# Side-chain replacements in a nanobody against a Streptomyces acyl carrier protein

The starting design is a nanobody (VHH) modelled against a helical face, and the adjoining loops, of an acyl carrier protein from Streptomyces. No experimental measurements are involved: all structures and binding effects are computational predictions.

Target sequence: MTKGQPGGSSGRAAGEEQGTMAGAVYEKLVKILDETFGVEVEMIRAEATLSALELDSLAVAELAAMVQDEFGIKMSSADVGKGSTLAEVAAVIDAKMMSVAVAGS

Starting nanobody: QVQLVESGGGLVQAGGSLRLSCAASGFTSSNLVMAWYRQAPGKEREWVAAINAGGSITRYADSVKGRFTISRDNAKNTVYLQMNSLKPEDTAVYYCNVIEILSSGSLRQYWGQGTQVTVSA

Here is the predicted structure of the unmutated complex.
């Protein structure tokens, strides 16, 4: 097992794959869900949809606004919806951050 | 022209109460999510409470649940924050925030100038 497979050495070095940026964004999302919206930590998984976490449209709108401010990106309802998984939201944020950094340089 | 006018801040002893108001005008959409944020010196601005356009759904940060109540008067397009059982750690500049949700799904965000709340021990 690789990172879903403990104990074995794999053909990949841990932490050196391009998941580190998505990991930092994902961890910020987890903090917002836990600390701001009171979602139970054991329910917070990358594959969970926002609706499965019982976030209503108010919470989703507030989440989008917080992400917009935190990361300096522009969000819309198309970027984060109740059917989005946390992994999908993190990936959208990451892509938008990379786009802003390139345009600003 | 969008305007947000905050009022109701001040100095109060711990255990006291204050009511903040924010009058919003100049919006073309009626789908406004209204919220309060606060920022203490040297800290990041943090979300406090929010209310949906219809007033039927509210959410609170854990640190203020049971003490603060958000409400709105849609005839006046005004949001309120009733703050009871105030603690010194509630000391901050409180900001009114409006999220205008357009029919396209785009979010426009607007901030007030802030009102100081100081809670003395």
């Amino acid at each position: 097992m690789t990172k879903g497979q403990p104990g074995g050495s794999s053909g990949r070095a841990a932490g050196e794959e391009q998941g580190t940026m998505a990991g930092a964004v994902y961890e910020k999302l987890v903090k917002i869900l836990d600390e701001t919206f009171g979602v139970e930590v054991e329910m917070i998984r990358a594959e969970a949809t926002l609706s499965a976490l019982e976030l209503d449209s108010l919470a989703v709108a507030e989440l989008a606004a917080m992400v917009q401010d935190e990361f300096g990106i522009k969000m819309s309802s198309a970027d984060v919806g109740k059917g989005s998984t946390l992994a999908e939201v993190a990936a959208v944020i990451d892509a938008k951050m990379m786009s802003v950094a390139v345009a600003g340089s | 022209q969008v305007q947000l006018v905050e009022s109701g801040g001040g100095l109060v002893q711990a255990g006291g109460s204050l009511r903040l108001s924010c009058a919003a005008s100049g919006f073309t959409s009626s789908n406004l999510v209204m919220a309060w944020y606060r920022q203490a010196p040297g800290k990041e601005r943090e979300w406090v409470a929010a209310i949906n356009a219809g007033g039927s759904i509210t959410r609170y940060a854990d640190s203020v649940k049971g003490r603060f109540t958000i409400s709105r008067d849609n005839a006046k397009n005004t949001v309120y924050l009733q703050m009871n059982s105030l603690k010194p750690e509630d000391t901050a500049v409180y900001y009114c925030n409006v999220i205008e949700i357009l029919s396209s799904g785009s979010l426009r965000q607007y901030w007030g100038q802030g009102t100081q709340v100081t809670v003395s021990a």

Residues are numbered sequentially along each chain, without an antibody numbering scheme. The nanobody surrounds target Leu58 with Val33 of CDR1 and Ala50, Ile57 and Arg59 of CDR2, the last also forming a salt bridge with target Asp56. In the framework, Tyr37 hydrogen-bonds to target Glu62, and Trp47 rests against target Thr36 and Met66. From CDR3, Ile99 meets target Glu62 and Ala65, Leu107 meets Ala64, Gln109 hydrogen-bonds to Asp69, and Gly105 pairs its backbone with that of Ser77.

Every replacement is made in the nanobody. Each design is built on and compared with the template, the highest-ranking sequence up to that point.

## Design 1: p.Arg59Ser

The CDR2 replacement p.Arg59Ser is predicted to be deleterious. Arginine pairs with target Asp56 while lying against Leu58 and Ala59. Serine has neither its charge nor its reach, and this nanobody cannot be placed reliably on the target.

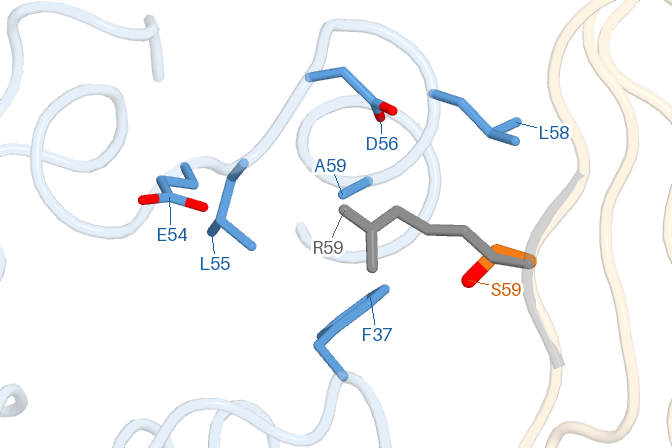
p.Arg59Ser laid onto the template's pose near target Asp56, Leu58 and Ala59, with the old side chain gray, the new one orange and target residues blue. Here and below, any dashes link polar atoms that lie close in one sampled model; the text follows the consensus of the predictions, so the two can differ.

## Design 2: p.Arg59Gln

With p.Arg59Gln, predicted affinity decreases. Glutamine is longer than serine and can donate hydrogen bonds, but cannot form a salt bridge with target Asp56. The binding mode is again uncertain, which suggests that polarity alone is insufficient.

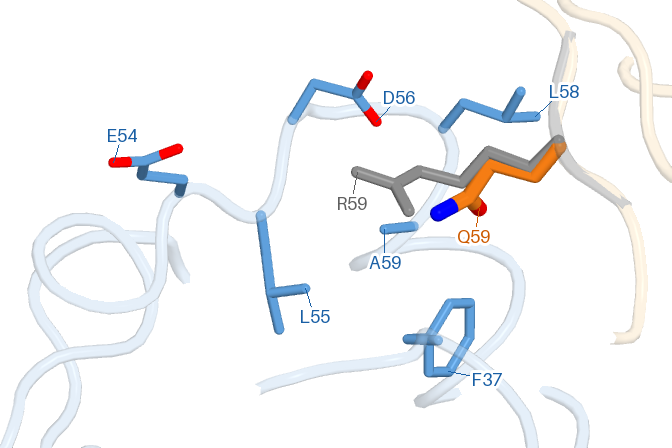
p.Arg59Gln laid onto the template's pose beside target Asp56, Leu58 and Ala59.

## Design 3: p.Val33Pro/p.Arg59Lys

The pair p.Val33Pro/p.Arg59Lys ranks lower. Both original residues touch target Leu58. Proline constrains the CDR1 backbone, while lysine keeps the positive charge but offers different geometry to target Asp56. No dependable pose emerges, and this design cannot separate the two effects.

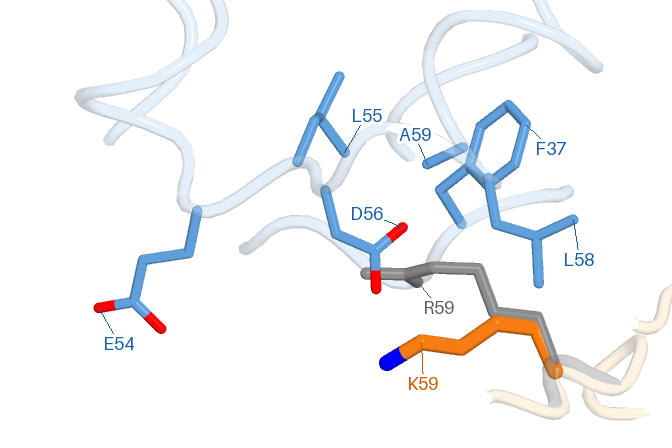
p.Arg59Lys laid onto the template's pose near target Asp56, Leu58 and Ala59.

## Design 4: p.Ile57Thr

Introducing p.Ile57Thr into CDR2 decreases predicted affinity. Isoleucine makes a nonpolar contact with target Leu58, whereas the position of the threonine variant is unresolved. A smaller side chain bearing a hydroxyl is probably a poorer partner for that leucine.

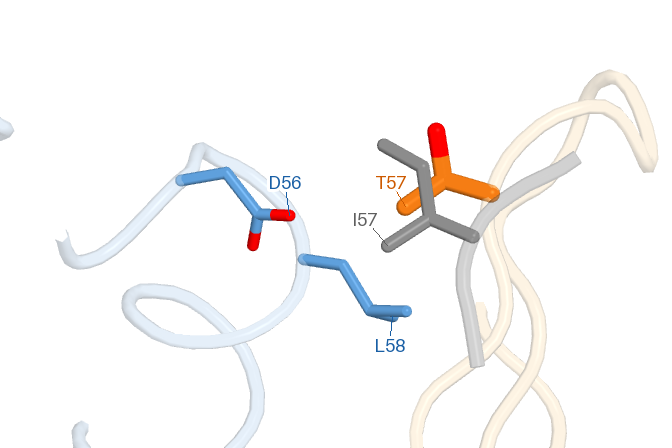
p.Ile57Thr with target Asp56 and Leu58.

## Design 5: p.Ser106Glu

In CDR3, p.Ser106Glu is predicted to be strongly beneficial, and this design becomes the template. Serine and glutamate both merely graze target Ser76, so the contacts do not explain the gain. Attraction to the positive Lys74 in the same target loop is one possibility.

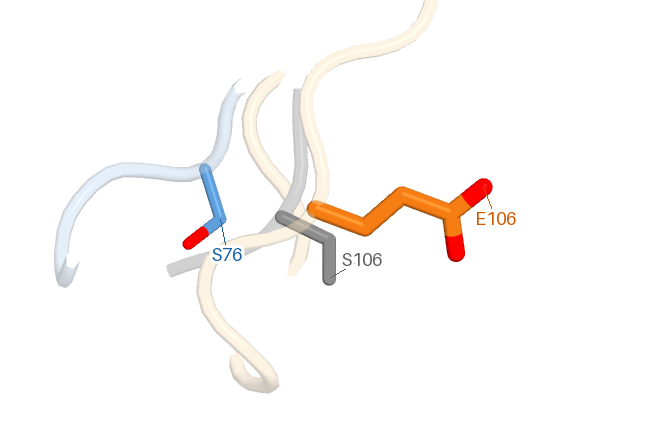
p.Ser106Glu beside target Ser76.

## Design 6: p.Arg59Lys

Made alone on the Glu106 template, p.Arg59Lys ranks far lower. Arginine's hold on target Asp56, Leu58 and Ala59 gives way to an uncertain binding mode. Since the charge is conserved, arginine's extra length and flat guanidinium group, which can donate paired hydrogen bonds to a carboxylate, appear to matter.

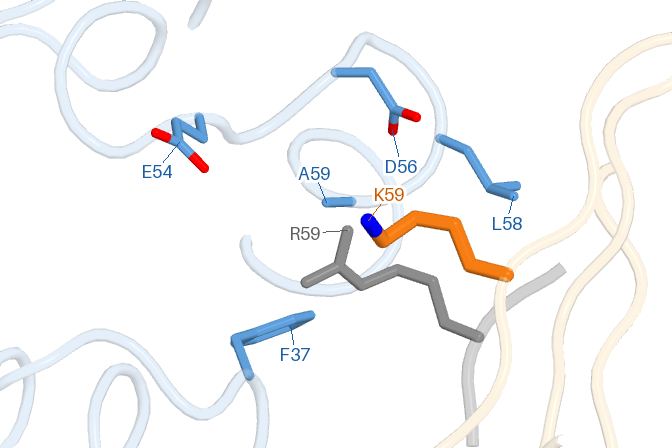
p.Arg59Lys among target Phe37, Asp56, Leu58 and Ala59.

## Design 7: p.Arg59His/p.Leu107Val

Combining p.Arg59His/p.Leu107Val sharply decreases predicted affinity. Histidine still touches target Leu58 and Ala59, but offers Asp56 a hydrogen bond in place of the salt bridge. In CDR3, Leu107 lies against target Ala64, Met75 and Ser76, whereas the shorter valine meets Gln68 instead. The pose also shifts, and either replacement could be responsible.

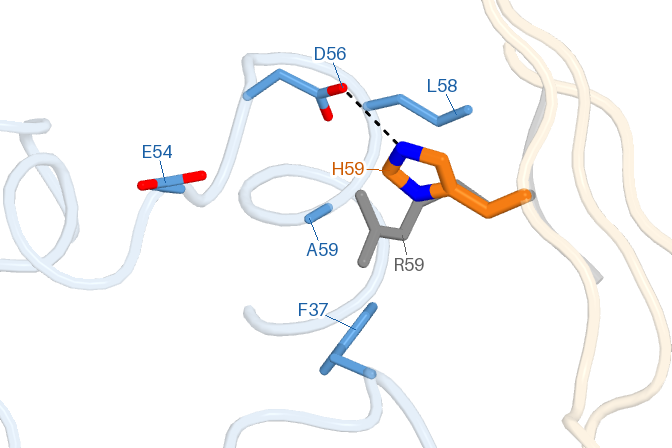
p.Arg59His near target Asp56, Leu58 and Ala59.

## Design 8: p.Ile57Leu

The design carrying p.Ile57Leu ranks higher and is carried forward as the template. Both isomers contact target Leu58, so no new partner accounts for the gain. Leucine retains the nonpolar bulk that threonine lacks, and its branch point, farther from the backbone, may give a closer fit.

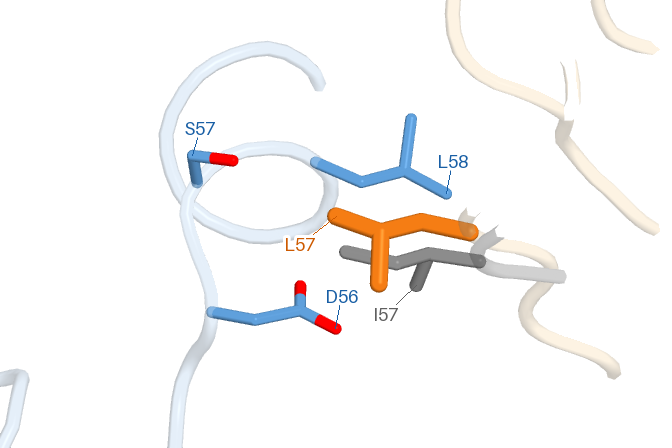
p.Ile57Leu alongside target Asp56, Ser57 and Leu58.

## Design 9: p.Leu57Tyr/p.Gly105Asp

Together, p.Leu57Tyr/p.Gly105Asp are predicted to be strongly deleterious. In the template, Leu57 touches target Leu58 and Gly105 bonds to the backbone of target Ser77; the variant has no trustworthy placement. The aromatic ring may be too large, or aspartate may disturb the CDR3 backbone, but neither is tested alone.

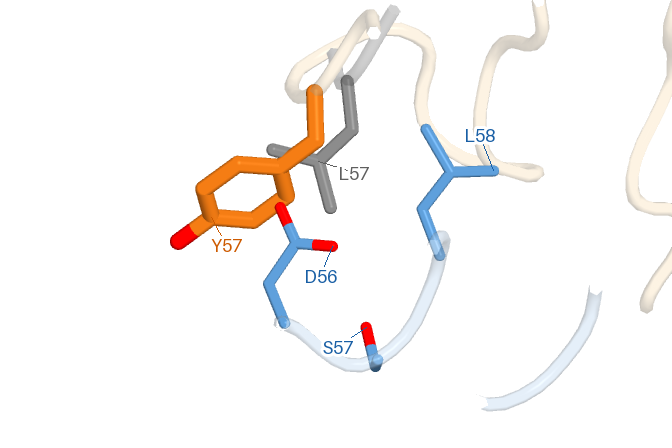
p.Leu57Tyr alongside target Asp56, Ser57 and Leu58.

## Design 10: p.Ala50Gly/p.Gly105Gln

Predicted affinity decreases with p.Ala50Gly/p.Gly105Gln. Gln105 preserves the backbone pairing with target Ser77 and adds hydrogen bonds to Ser77 and the Ala78 backbone. Without its methyl group, however, position 50 only brushes target Leu58 and Glu62, and nanobody Val33 also loses Leu58. Lost packing may outweigh the new bonds, although the two contributions are not separated.

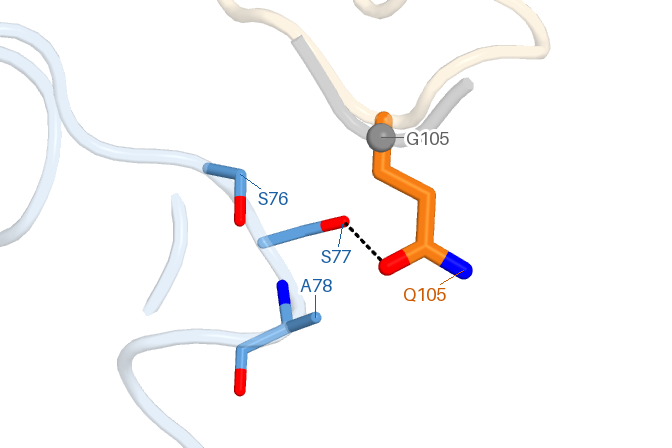
p.Gly105Gln beside target Ser76, Ser77 and Ala78.

## Design 11: p.Leu107Trp

The CDR3 replacement p.Leu107Trp ranks far lower. Tryptophan keeps leucine's contacts with target Ala64 and Met75 and extends to Ser76, Ser77 and Val80, but the backbone hydrogen bond to Gln68 disappears. Elsewhere, nanobody Tyr37 gains a hydrogen bond to target Glu62, and Ile99 reaches Ala61. The broader contact does not help, perhaps because the large ring displaces the loop from its preferred position.

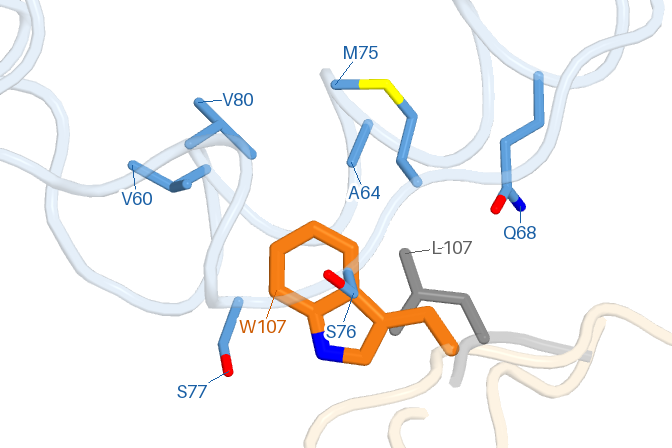
p.Leu107Trp among target Ala64, Gln68, Met75, Ser76, Ser77 and Val80.

## Design 12: p.Ala35Leu

In CDR1, p.Ala35Leu is predicted to be deleterious. Alanine scarcely reaches target Glu62, whereas leucine presses against it. Nanobody Trp47 moves from target Met66 to Glu62, Ile99 loses Glu62, and Asn52 gains Leu58. Arg59 exchanges its Asp56 salt bridge for a hydrogen bond to the backbone of target Thr36. The added bulk thus seems to disrupt neighbouring interactions.

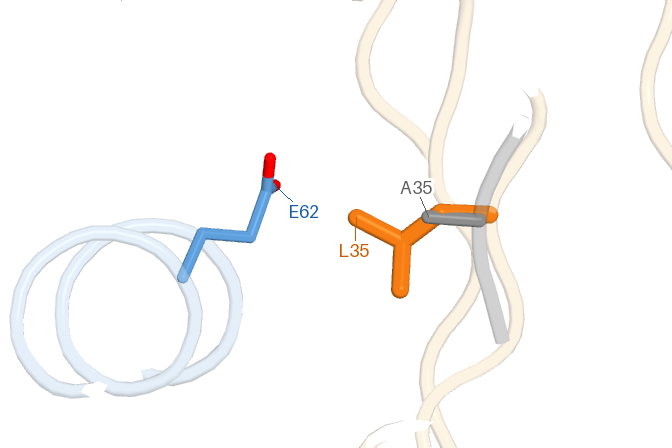
p.Ala35Leu facing target Glu62.

## Design 13: p.Ile51Val/p.Ile99Leu

With p.Ile51Val/p.Ile99Leu, predicted affinity increases, and both replacements enter the template. Position 51 in CDR2 stays at the margin of target Leu58. In CDR3, position 99 moves from target Glu62 and Ala65 to Ala61 and Ala65, while Gln109 gains contact with Ala65. Two alanines plausibly suit a hydrocarbon side chain better, but the benefit can only be assigned to the pair.

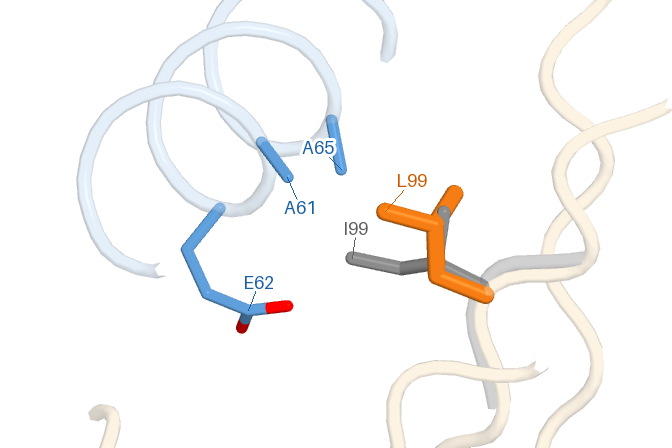
p.Ile99Leu against target Ala61, Glu62 and Ala65.

## Design 14: p.Leu102Gly

The design with p.Leu102Gly ranks lower. Neither residue at this CDR3 position touches the target consistently, so the interface offers no direct explanation. Glycine may make the loop more flexible or remove internal support for its shape.

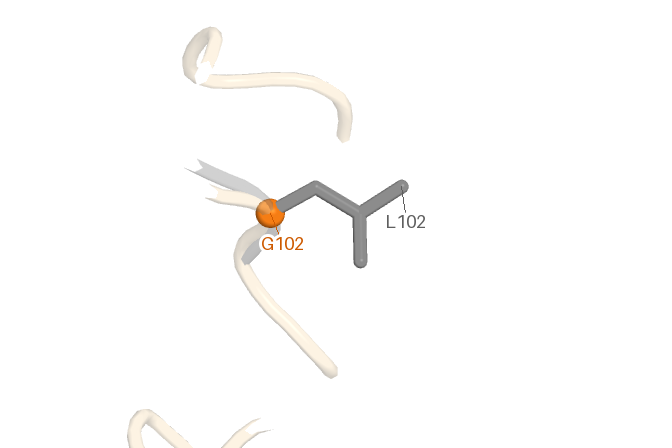
p.Leu102Gly, with no target residue close enough to be drawn.

## Design 15: p.Arg59Ser/p.Leu102Gly

A large decrease in predicted affinity follows p.Arg59Ser/p.Leu102Gly. Position 102 still has no lasting target contact, and Ser59 keeps target Leu58 but loses Ala59 and the Asp56 salt bridge. Nanobody Trp47 gives up target Thr36, Met66 and its hydrogen bond to Glu62, resting instead against Phe37 and Glu62, while Tyr37 picks up Met66. The decline exceeds that of p.Leu102Gly alone, consistent with a further cost of removing arginine.

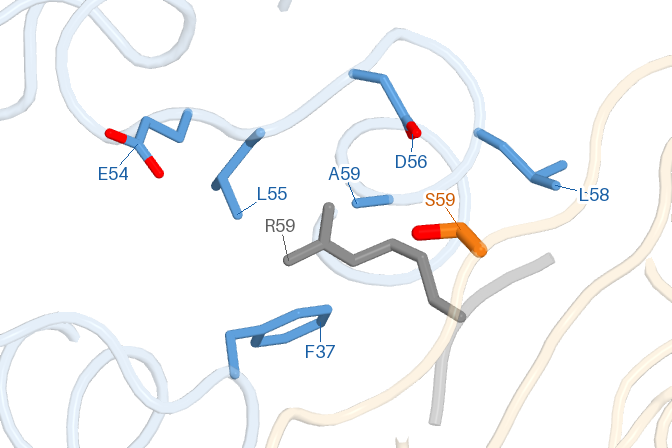
p.Arg59Ser near target Phe37, Asp56, Leu58 and Ala59.

## Design 16: p.Arg108Lys

The replacement p.Arg108Lys is predicted to be neutral, and the template is retained. Neither side chain at this CDR3 position engages the target persistently. The exchange that is costly at position 59 is probably tolerated here because there is no target salt bridge to preserve.

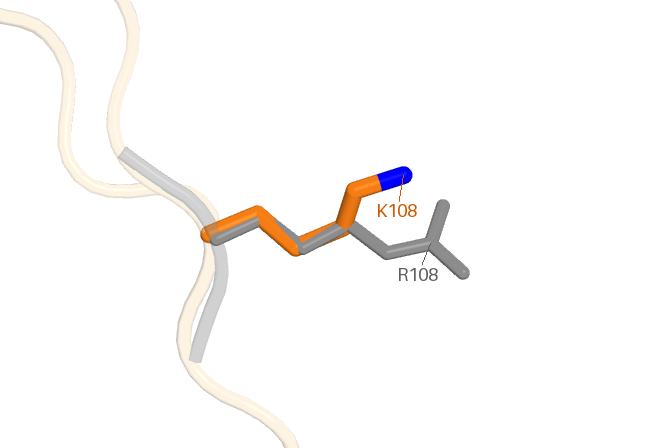
p.Arg108Lys, with no target residue within drawing range.

## Design 17: p.Gly105His

On its own, p.Gly105His is predicted to be strongly deleterious. The glycine backbone hydrogen-bonds to target Ser76 and Ser77, whereas histidine only skims Ser76 and Ala78. The pose shifts, and nanobody Gln109 loses both target Ala65 and its hydrogen bond to Asp69. Glutamine keeps the Ser77 pairing in design 10, so a side chain can fit here, but the rigid ring apparently fits poorly.

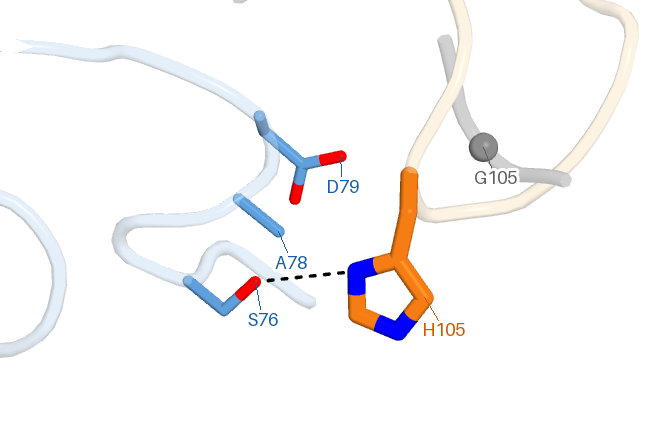
p.Gly105His near target Ser76, Ala78 and Asp79, with the old binder laid onto the new pose.

## Design 18: p.Val33His

Predicted affinity is essentially unchanged by p.Val33His in CDR1, and the template keeps valine. Histidine maintains the contact with target Leu58. Nanobody Leu57 gains contact with target Asp56 while Arg59 loses Leu58, changes that may offset one another.

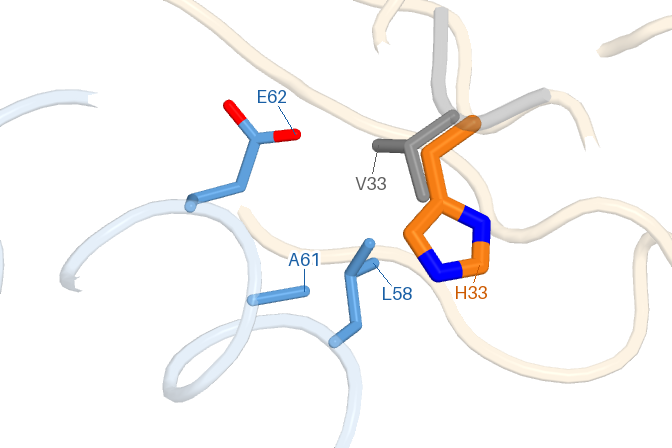
p.Val33His near target Leu58, Ala61 and Glu62.

## The resulting nanobody

Design 13 is the best overall. It carries p.Ile51Val/p.Ile57Leu/p.Ile99Leu/p.Ser106Glu, ranks far higher than the starting design and has a confidently predicted interface. In this model, Glu106 forms a salt bridge with target Lys74, a plausible reason for its benefit, although that bridge is not evident in design 5.

Final nanobody: QVQLVESGGGLVQAGGSLRLSCAASGFTSSNLVMAWYRQAPGKEREWVAAVNAGGSLTRYADSVKGRFTISRDNAKNTVYLQMNSLKPEDTAVYYCNVLEILSSGELRQYWGQGTQVTVSA

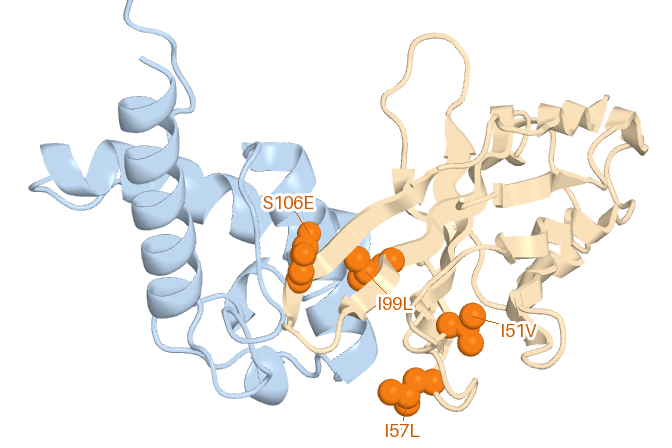
The whole final complex, with the target pale blue, the nanobody pale orange and side chains that differ from the start as orange spheres.

## What the predictions favor

The predictions favor a nonpolar patch held between complementary charges. On one side, target Asp56 prefers arginine at nanobody position 59, where every design with serine, glutamine, lysine or histidine ranks lower. On the other, glutamate at 106 complements target Lys74.

Between them, target Leu58 is best served by leucine at 57, supported by Ala50 and by valine or histidine at 33. Leu99 suits target Ala61 and Ala65, and Leu107 suits Ala64 and Met75. Gly105 lets the backbone bond to target Ser76 and Ser77, Gln109 bonds to Asp69, and Trp47 spans Thr36, Glu62 and Met66.

The models argue against a small polar residue at 57, added bulk at 35, tryptophan at 107, histidine at 105 and glycine at 102. Extra contacts are a poor guide to predicted affinity when they come at the expense of an existing salt bridge or backbone hydrogen bond.